# Side-chain substitutions in a nanobody against a DUF3221 protein

The target was the DUF3221 domain-containing protein from Fictibacillus.

Target sequence: MRYALILITINMLLFGCSSTTFFEGELLENKKVHLIVDCSDEVNRGENNVKDLGYLCKVVVTVKTVFLNENSEKINSEQLQNGANLKIVLYGPSKISKNVESREVEAKEIHMLTD

Starting nanobody, numbered sequentially rather than by an antibody scheme: QVQLQESGGGLVQAGGSLRLSCAASGTISIVDVMGWYRQAPGKEREFVATITDSGVTLYADSVKGRFTISRDNAKNTVYLQMNSLKPEDTAVYYCAVLGYSRSFIEYWGQGTQVTVSS

Predicted starting complex, target first:
Amino acid sequence: MRYALILITINMLLFGCSSTTFFEGELLENKKVHLIVDCSDEVNRGENNVKDLGYLCKVVVTVKTVFLNENSEKINSEQLQNGANLKIVLYGPSKISKNVESREVEAKEIHMLTD
Amino acid sequence: QVQLQESGGGLVQAGGSLRLSCAASGTISIVDVMGWYRQAPGKEREFVATITDSGVTLYADSVKGRFTISRDNAKNTVYLQMNSLKPEDTAVYYCAVLGYSRSFIEYWGQGTQVTVSS
């Protein structure tokens, strides 16, 4: 009873209600210094009836950003193809929402995912 | 700042066509994405279509095959050709721009009414 209550409290503190340290999305366009990614699923995470597409994220790419394939092997950013499903790993917890300022994020890692 | 002016809305019979236009004016450093959203009475605003400055498009399933988005980058103008209109397409249509001034910014127009009668 007391142990279970502590676990629930710790989990709520660690995650924040809508924050994330990563999200998945489809690459629409690689503009080299940033990516345009469809982040609608993350914007709508926790919503019960979510078919509200068209929320786009600006994913900032720097010289420190690591690009990985599905086997976690390093690749060049030029190997990212439009339509590829990506996992975007962030530097820390972020709330990605309908608020446009929340949809500009810096990528720590970008992983190509399998279809 | 940036101002968006929609035009081309109106009343049309089901099966008809309309072409919406939206010109972005003012100062903006980069216009990455232009798009259209709509809001019917009593409903939340919903996505219709977007187009990037290189011409990559995304459509809501409900409009695929009937609506076509295009843009003229020299004029910072986006268009929505709406064919085979249905009463369900009745809404205020809003132009939106995703761009950069000092940060990643979203701009919205005031909207244009589209009414499709049966």
């Amino acid at each position: 009873m007391r142990y279970a209550l502590i676990l629930i409290t710790i989990n709520m503190l660690l995650f924040g209600c809508s924050s994330t340290t990563f999200f998945e999305g489809e690459l629409l366009e690689n503009k080299k210094v940033h990516l345009i990614v469809d982040c609608s699923d993350e914007v709508n995470r926790g919503e019960n009836n979510v078919k509200d597409l068209g929320y786009l994220c600006k994913v900032v790419v720097t010289v420190k950003t690591v690009f990985l394939n599905e086997n976690s092997e390093k690749i060049n950013s030029e190997q990212l193809q439009n339509g590829a499903n990506l996992k975007i790993v962030l530097y820390g917890p972020s709330k990605i929402s309908k608020n446009v300022e929340s949809r500009e994020v810096e990528a720590k890692e970008i992983h190509m995912l399998t279809d | 700042q940036v101002q968006l002016q929609e035009s081309g809305g109106g009343l049309v019979q089901a099966g008809g066509s309309l072409r919406l236009s939206c010109a972005a004016s003012g100062t903006i450093s980069i216009v990455d994405v232009m798009g259209w959203y709509r809001q019917a009475p009593g409903k939340e605003r919903e996505f219709v279509a977007t187009i990037t400055d290189s011409g990559v498009t995304l459509y809501a399933d409900s409009v695929k095959g009937r609506f076509t988005i295009s843009r003229d980058n020299a004029k910072n103008t986006v268009y929505l050709q709406m064919n085979s209109l249905k009463p369900e397409d009745t809404a205020v249509y809003y132009c939106a721009v995703l761009g950069y001034s000092r940060s990643f910014i979203e701009y919205w127009g005031q909207g244009t009414q589209v009414t499709v009668s049966s």

Every structure and outcome described here is a computed view of the interface, not a laboratory measurement.

## 1. Tyr100Ala

Swapping in Tyr100Ala left the nanobody a far stronger predicted binder than the starting design, the first reference. In the binder's CDR3 loop, tyrosine had only grazed target Lys58. Alanine packed against target His34 and Lys58, and its backbone hydrogen-bonded to that lysine. Nearby, the backbone of binder Arg102 also gained a hydrogen bond to target Lys58, while binder Phe104 extended its packing to target Leu56 and Cys57. Removing the ring probably let the loop settle against this target strand. The candidate became the reference.

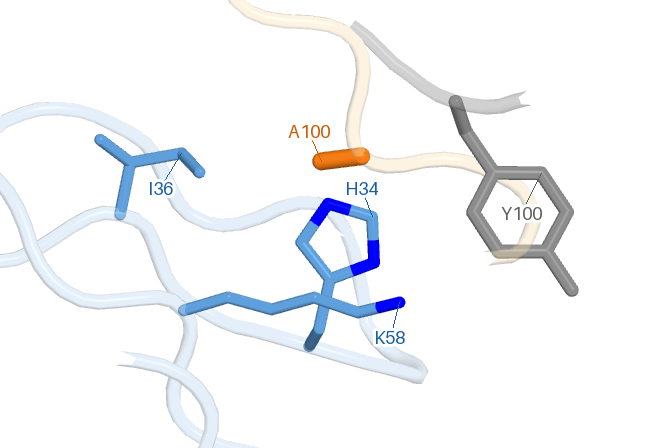
Tyr100Ala, with the old side chain in gray, the new one in orange, and target His34, Ile36 and Lys58 in blue. Here and below, any dashes link polar atoms that lie close in one sampled model; a bond that most other predictions lack is treated as absent in the text.

## 2. Leu58Phe, Ala100Asn and Ser101Glu

What Leu58Phe, Ala100Asn and Ser101Glu did together was sharply reduce predicted binding. In the reference, binder Leu58 in CDR2 lay at the fringe of target Asp38, and binder Ser101 at the fringe of target Lys58, whereas binder Ala100 was closely engaged. The candidate could not be placed reliably on the target. Asparagine may have fitted poorly where a methyl group had sufficed, but its effect was not isolated. The reference was kept.

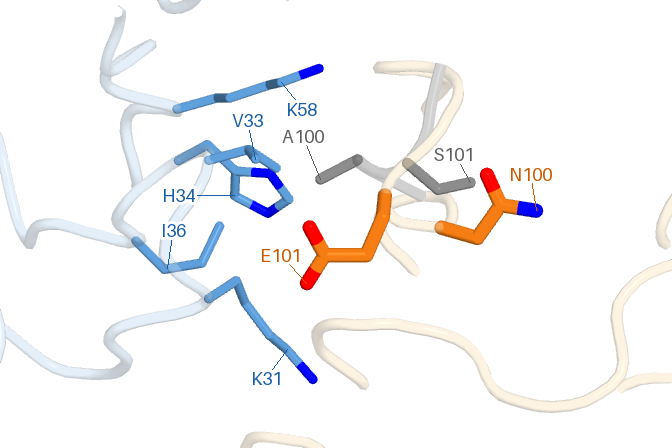
Ala100Asn and Ser101Glu beside target Lys31, His34, Ile36 and Lys58.

## 3. Leu58Ser, Leu98Met and Glu106His

Introduced into the binder, Leu58Ser, Leu98Met and Glu106His gave a severely compromised predicted affinity. Binder Leu58 had been peripheral, but in CDR3, Leu98 had rested on target Leu56, and Glu106 had packed against target Val100 while forming a salt bridge with target Arg103. Histidine cannot supply that negative charge, which may explain part of the loss. No dependable pose emerged, and the substitutions were dropped.

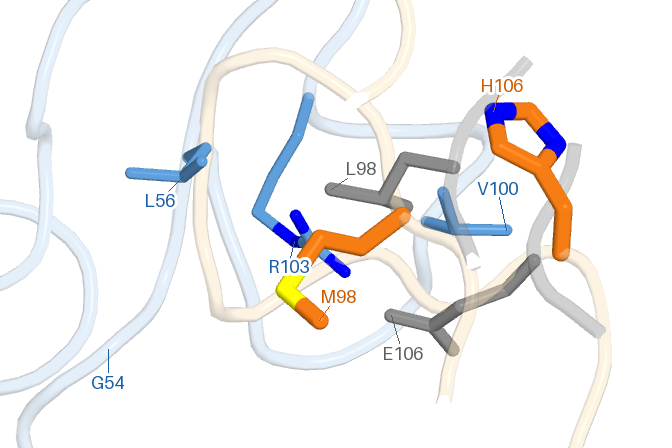
Glu106His and Leu98Met with target Gly54, Leu56, Val100 and Arg103.

## 4. Thr52Val, Phe104Asn and Glu106Ala

The computed effect of Thr52Val, Phe104Asn and Glu106Ala on affinity was strongly detrimental. Binder Phe104 had spanned target Leu56, Cys57 and Lys58 on one side and target Val100, Arg103 and Glu104 on the other, a surface that a small polar asparagine was unlikely to cover. Valine lacked the hydroxyl with which binder Thr52 had bonded to target Glu29, and alanine could not pair with target Arg103. Any of these losses could have mattered. The pose became uncertain, and the reference stood.

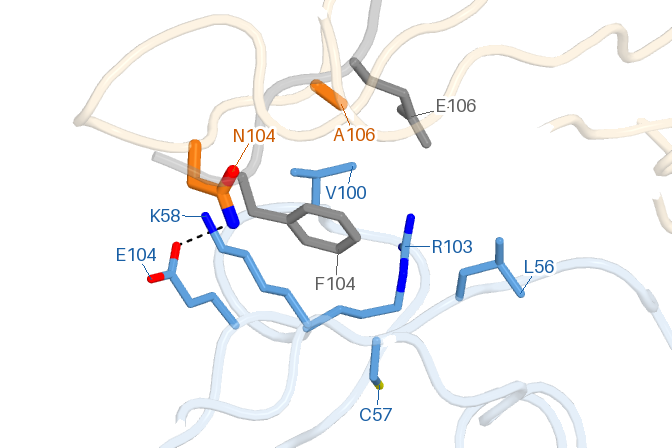
Phe104Asn and Glu106Ala among target Leu56, Lys58, Val100 and Arg103.

## 5. Ala100Trp

With Ala100Trp, predicted affinity fell far below that of the reference. Tryptophan packed against target Ile36 and Lys58, but gave up alanine's contact with target His34 and its backbone hydrogen bond. Binder Arg102 also lost its backbone bond to target Lys58, and binder Phe104 drew away from target Cys57. New packing between binder Leu58 and target Leu28 did not compensate. Like the original tyrosine, the large ring appeared to hold the loop off the strand. Alanine was retained.

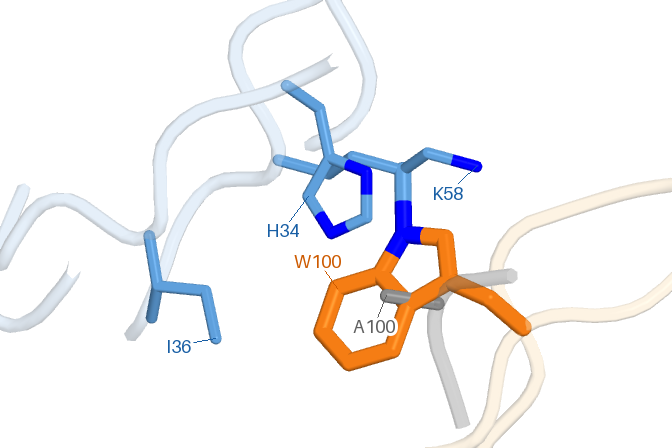
Ala100Trp next to target His34, Ile36 and Lys58.

## 6. Leu58Lys, Leu98Val and Glu106Phe

Swapping in Leu58Lys, Leu98Val and Glu106Phe left a far weaker predicted binder. Valine shortened the side chain that had reached target Leu56, and phenylalanine removed the charge that had paired with target Arg103. A lysine near target Asp38 was chemically reasonable, but without a trustworthy pose its contribution could not be read. None of the substitutions was carried forward.

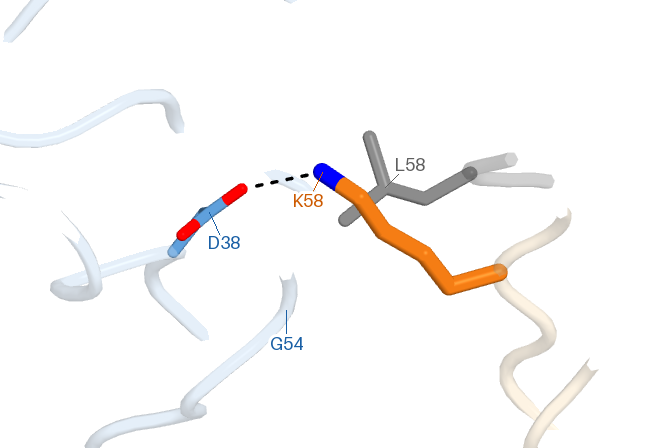
Binder Leu58Lys with target Asp38 and Gly54.

## 7. Asp53Arg, Ala100Gly and Arg102Ser

What Asp53Arg, Ala100Gly and Arg102Ser did was greatly reduce modelled binding. Binder Asp53 in CDR2 had formed a salt bridge with target Lys31, which arginine might instead repel. Glycine removed the methyl group lying against target His34 and Lys58 and may have loosened the loop. Binder Arg102 had bonded through its backbone, which serine could in principle still do. No clear binding arrangement was found, and the reference remained.

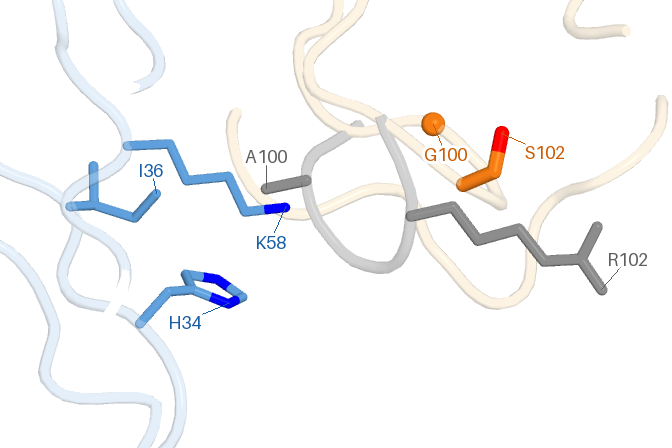
Ala100Gly and Arg102Ser near target His34, Ile36 and Lys58.

## 8. Thr52Ile, Asp53Leu and Ser101Gln

Introduced together, Thr52Ile, Asp53Leu and Ser101Gln gave a much poorer predicted affinity. Binder Ser101 had made little contact, but binder Thr52 and Asp53 had provided polar partners for target Glu29 and Lys31. Hydrocarbon side chains would cover these charged groups without replacing their bonds to water, a plausible cost that the ill-defined pose could not confirm. The candidate was set aside.

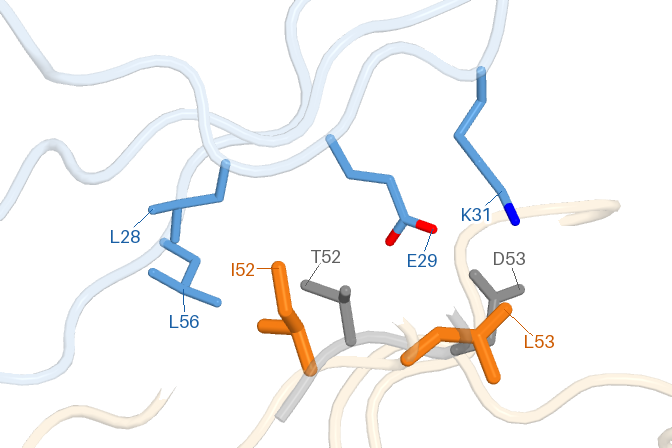
Thr52Ile and Asp53Leu facing target Leu28, Glu29 and Lys31.

## 9. Phe104Tyr

The predicted effect of Phe104Tyr on affinity was severely detrimental. A single added hydroxyl was enough to leave the nanobody without a reliable pose. The phenylalanine ring had nestled between the target strand bearing Leu56 and the helical region around target Val100 and Arg103. Perhaps its tip pointed where a hydroxyl could find no hydrogen-bonding partner. Phenylalanine stayed.

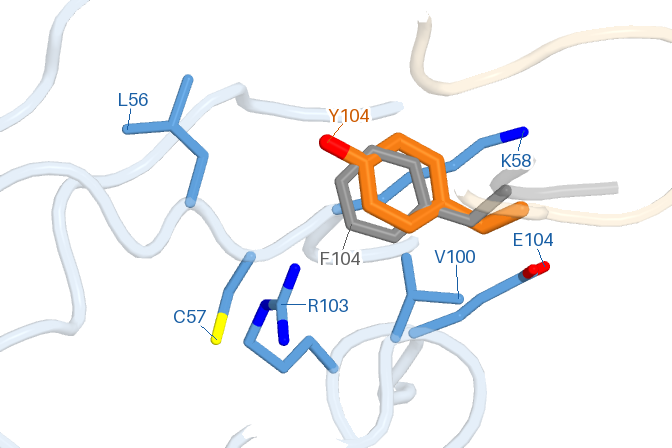
Phe104Tyr among target Leu56, Cys57, Lys58, Val100, Arg103 and Glu104.

## 10. Thr52His, Ala100Glu and Glu106Phe

With Thr52His, Ala100Glu and Glu106Phe, computed affinity dropped far below the reference level. Each replaced an engaged binder residue: Thr52 had bonded to target Glu29, Ala100 had fitted against target His34 and Lys58, and Glu106 had paired with target Arg103. Crowding at the first two sites and lost charge at the third were all possible causes, but the new contacts could not be established. The reference was unchanged.

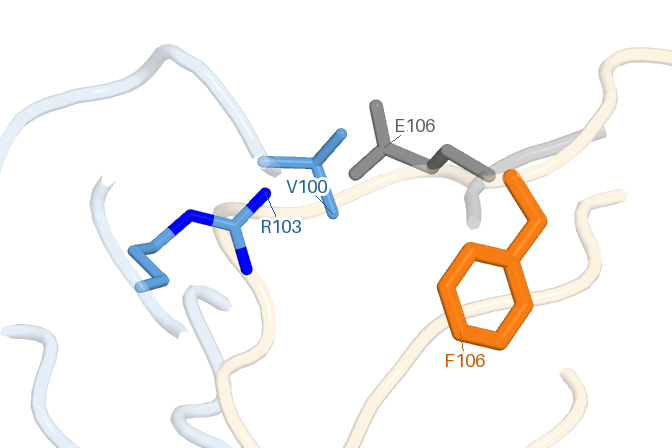
Glu106Phe beside target Val100 and Arg103.

## 11. Leu58Lys, Arg102Gly and Ser103Arg

Swapping in Leu58Lys, Arg102Gly and Ser103Arg made the nanobody a stronger predicted binder. Where leucine had scarcely reached target Asp38, binder Lys58 packed against it and formed salt bridges with target Glu26 and Asp38. Binder Arg103 replaced a marginal serine contact at target Glu104 with a salt bridge to target Glu101. Binder Gly102 preserved the backbone hydrogen bond to target Lys58, although binder Val56 lost its packing on target Leu28.

Matching acidic target residues with positive charges probably drove the gain, though no substitution was isolated. The same lysine had appeared in candidate 6, suggesting that its companions caused that loss. This candidate became the reference.

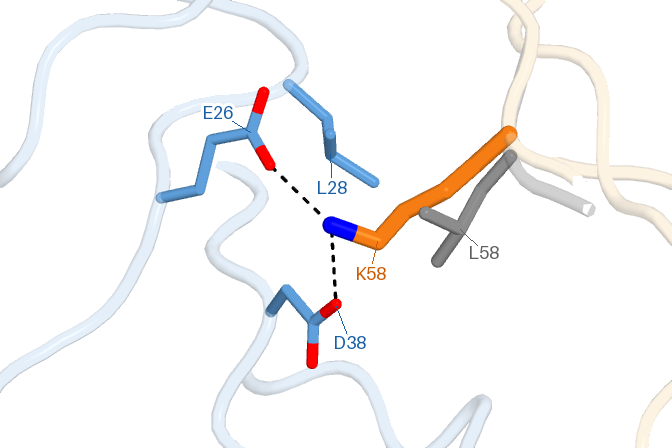
Binder Leu58Lys with target Glu26, Leu28 and Asp38.

## 12. Asp53Lys, Leu98Phe and Ala100Trp

What Asp53Lys, Leu98Phe and Ala100Trp did was cut predicted binding steeply. Lysine reversed the charge that had paired with target Lys31, and phenylalanine added bulk against target Leu56. Tryptophan at binder position 100 had already been costly alone, so it may have sufficed to explain the result. The candidate had no convincing pose and was discarded.

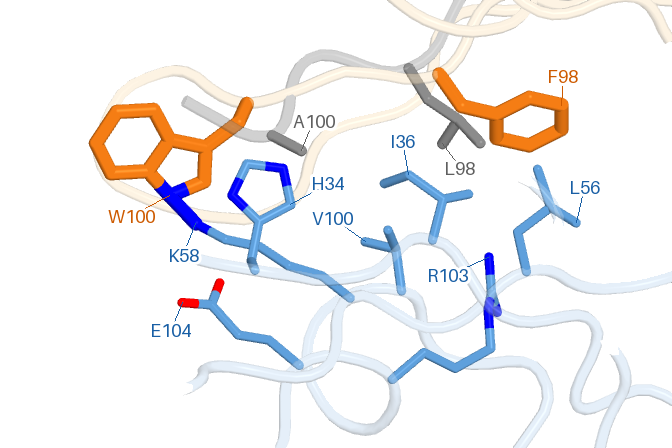
Ala100Trp and Leu98Phe near target His34, Ile36, Leu56 and Lys58.

## 13. Lys58Glu, Ile105Val and Glu106Met

Introduced into the binder, Lys58Glu, Ile105Val and Glu106Met gave a greatly diminished predicted affinity. Glutamate put a negative charge where lysine had paired with target Glu26 and Asp38, presumably turning attraction into repulsion. Methionine could not maintain the salt bridge to target Arg103. Binder Ile105 had only brushed target Val100, making its replacement a less likely cause. The pose was unresolved, and the reference held.

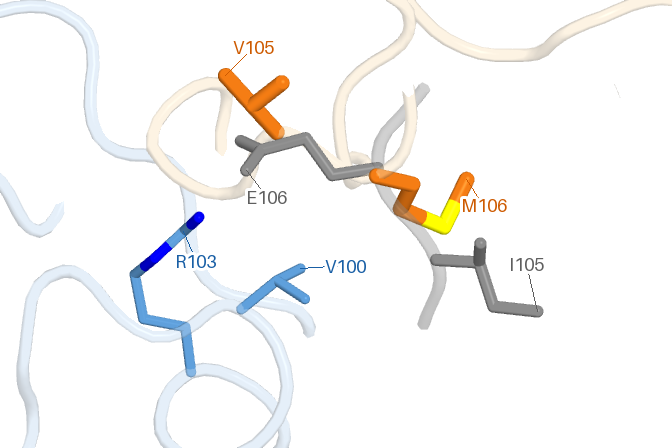
Glu106Met and Ile105Val alongside target Val100 and Arg103.

## 14. Val56Thr

The expected effect of Val56Thr on affinity was negligible. This CDR2 valine had lain just within reach of target Leu28 and Asn82. Threonine, similar in shape, added a hydrogen bond to that asparagine. Such a bond may do little more than replace one with water. The substitution was not adopted here.

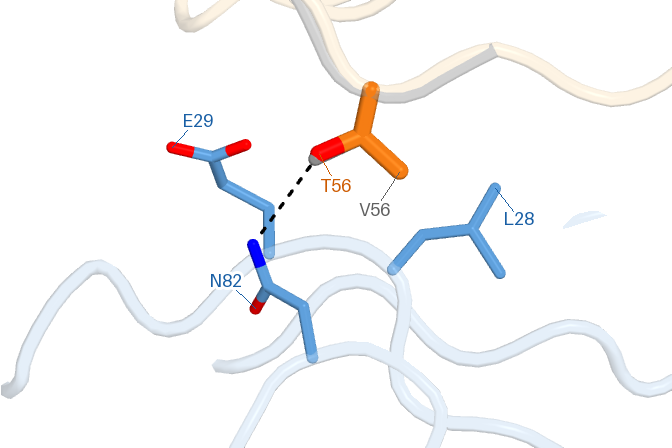
Val56Thr with target Leu28, Glu29 and Asn82.

## 15. Val56Thr, Gly99Ile and Ile105Ser

With Val56Thr, Gly99Ile and Ile105Ser, predicted affinity rose above that of the reference. Binder Thr56 again bonded to target Asn82, but now also packed against target Leu28 and hydrogen-bonded to its backbone. Binder Thr52 gained packing on the same leucine, and binder Asp32 gained a hydrogen bond to target His34.

In CDR3, position 99 made no persistent target contact before or after, and position 105 stayed at the margin of target Val100. Since Val56Thr alone had been neutral, one or both CDR3 substitutions may have acted indirectly, though their contacts did not explain how. All three entered the new reference.

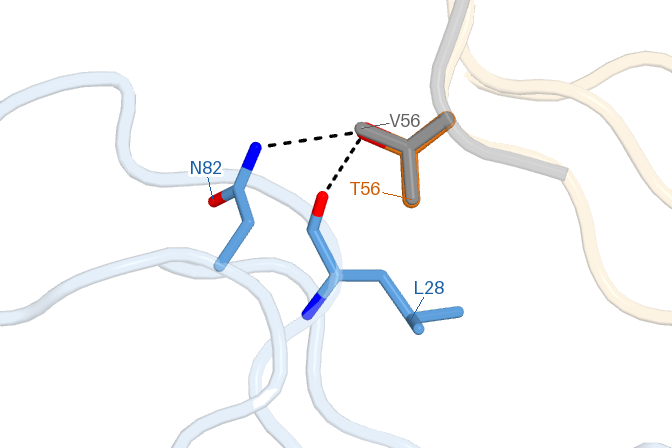
Val56Thr beside target Leu28 and Asn82.

## 16. Leu98Met, Gly102Met and Phe104Thr

Swapping in Leu98Met, Gly102Met and Phe104Thr left a much weaker predicted binder. Binder Met98 reached target Ile36 and Lys58 as well as Leu56, and binder Met102 kept the backbone bond to target Lys58. Threonine, however, surrendered the broad packing and backbone hydrogen bond of Phe104, only skimming target Glu104. The bond from binder Asp32 to target His34 also disappeared. Loss of the ring was the likeliest cause, though not tested alone. The reference was kept.

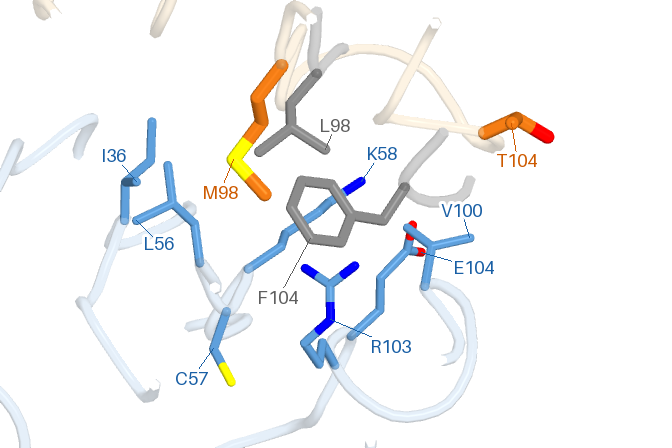
Phe104Thr and Leu98Met among target Ile36, Leu56, Lys58, Val100 and Glu104.

## 17. Asp32Asn

What Asp32Asn did, in essence, was leave predicted binding as it was. The CDR1 aspartate had hydrogen-bonded to target His34, whereas asparagine made only glancing contact with target Glu29, Lys31 and His34. That bond therefore appeared to contribute little. Aspartate remained in the reference.

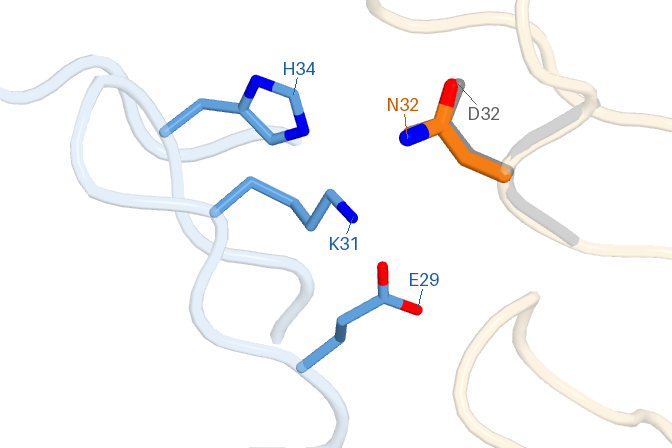
Asp32Asn near target Glu29, Lys31 and His34.

## 18. Phe104Trp

Introduced alone, Phe104Trp gave a roughly conserved predicted affinity. Tryptophan kept phenylalanine's contacts, reached target Ile36 and hydrogen-bonded to the backbone of target Leu56. Binder Val33 also gained packing on target Ile36, while binder Asp32 lost its bond to target His34. The site thus accepted a larger ring, suggesting that tyrosine's difficulty lay in the placement of its hydroxyl rather than in size alone. With no clear gain, phenylalanine was retained.

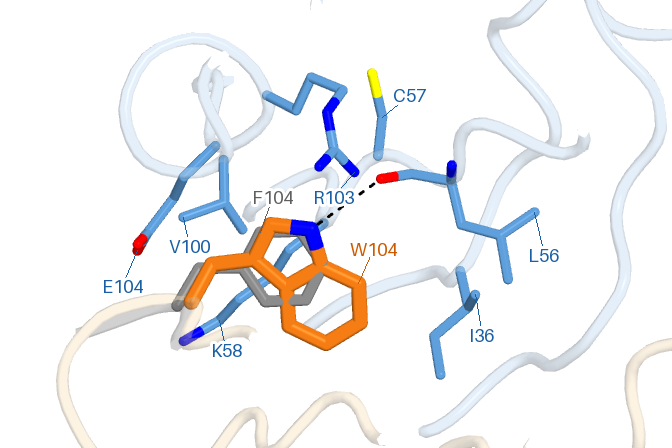
Phe104Trp among target Ile36, Leu56, Lys58, Val100 and Arg103.

## 19. Asp53Thr

For Asp53Thr, essentially no effect on affinity was predicted. Binder Asp53 had formed a salt bridge with target Lys31 while lying close to the like charge of target Glu29. Threonine hydrogen-bonded to both and added a backbone bond to the glutamate. Relief of repulsion and the new bonds plausibly balanced the lost ion pair. The reference stood.

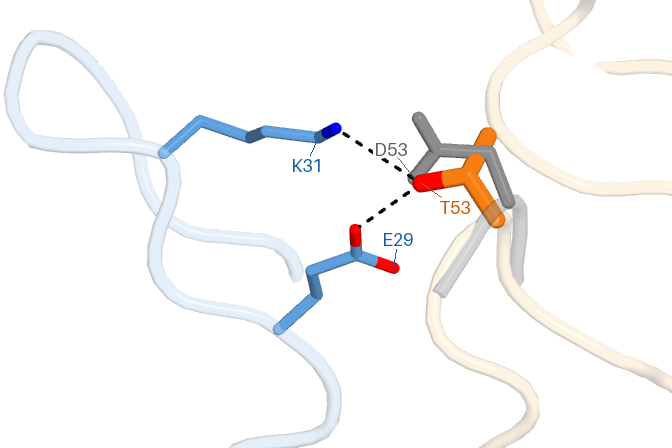
Asp53Thr with target Glu29 and Lys31.

## What the target wanted from a binder

The best design was candidate 15, which had a confidently modelled interface and far stronger predicted binding than the starting nanobody. It carried Val56Thr, Leu58Lys, Gly99Ile, Tyr100Ala, Arg102Gly, Ser103Arg and Ile105Ser.

Final sequence: QVQLQESGGGLVQAGGSLRLSCAASGTISIVDVMGWYRQAPGKEREFVATITDSGTTKYADSVKGRFTISRDNAKNTVYLQMNSLKPEDTAVYYCAVLIASGRFSEYWGQGTQVTVSS

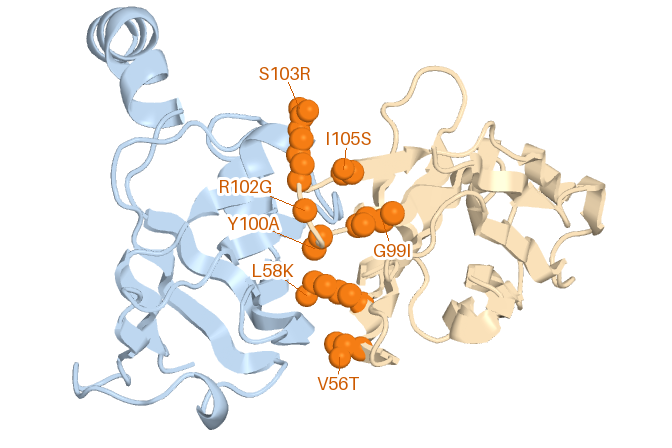
The whole final complex, with the target in pale blue, the binder in pale orange and the side chains that differ from the start as orange spheres.

The predictions favored a CDR3 lying close against the target strand from Leu56 to Lys58. At binder position 100, alanine allowed backbone hydrogen bonding that tyrosine and tryptophan did not. At binder position 104, phenylalanine or tryptophan served, but tyrosine did not. Binder Leu98 against target Leu56 and binder Glu106 against target Arg103 seemed worth preserving, although they were only replaced alongside other residues. Binder Val33, Tyr37, Phe47 and Ser54 also made contacts but were never varied.

Around that core, the predictions favored complementary polar chemistry: binder Lys58 facing target Glu26 and Asp38, binder Arg103 facing target Glu101, and small hydrogen-bonding side chains at binder positions 52, 53 and 56. Much of this evidence came from combined substitutions. The clearest things to avoid were a large ring at binder position 100 and tyrosine at 104, followed more tentatively by removal of the ring at 104, loss of the acid at 106, an acid at 58, and hydrophobic or positive side chains opposite target Glu29 and Lys31.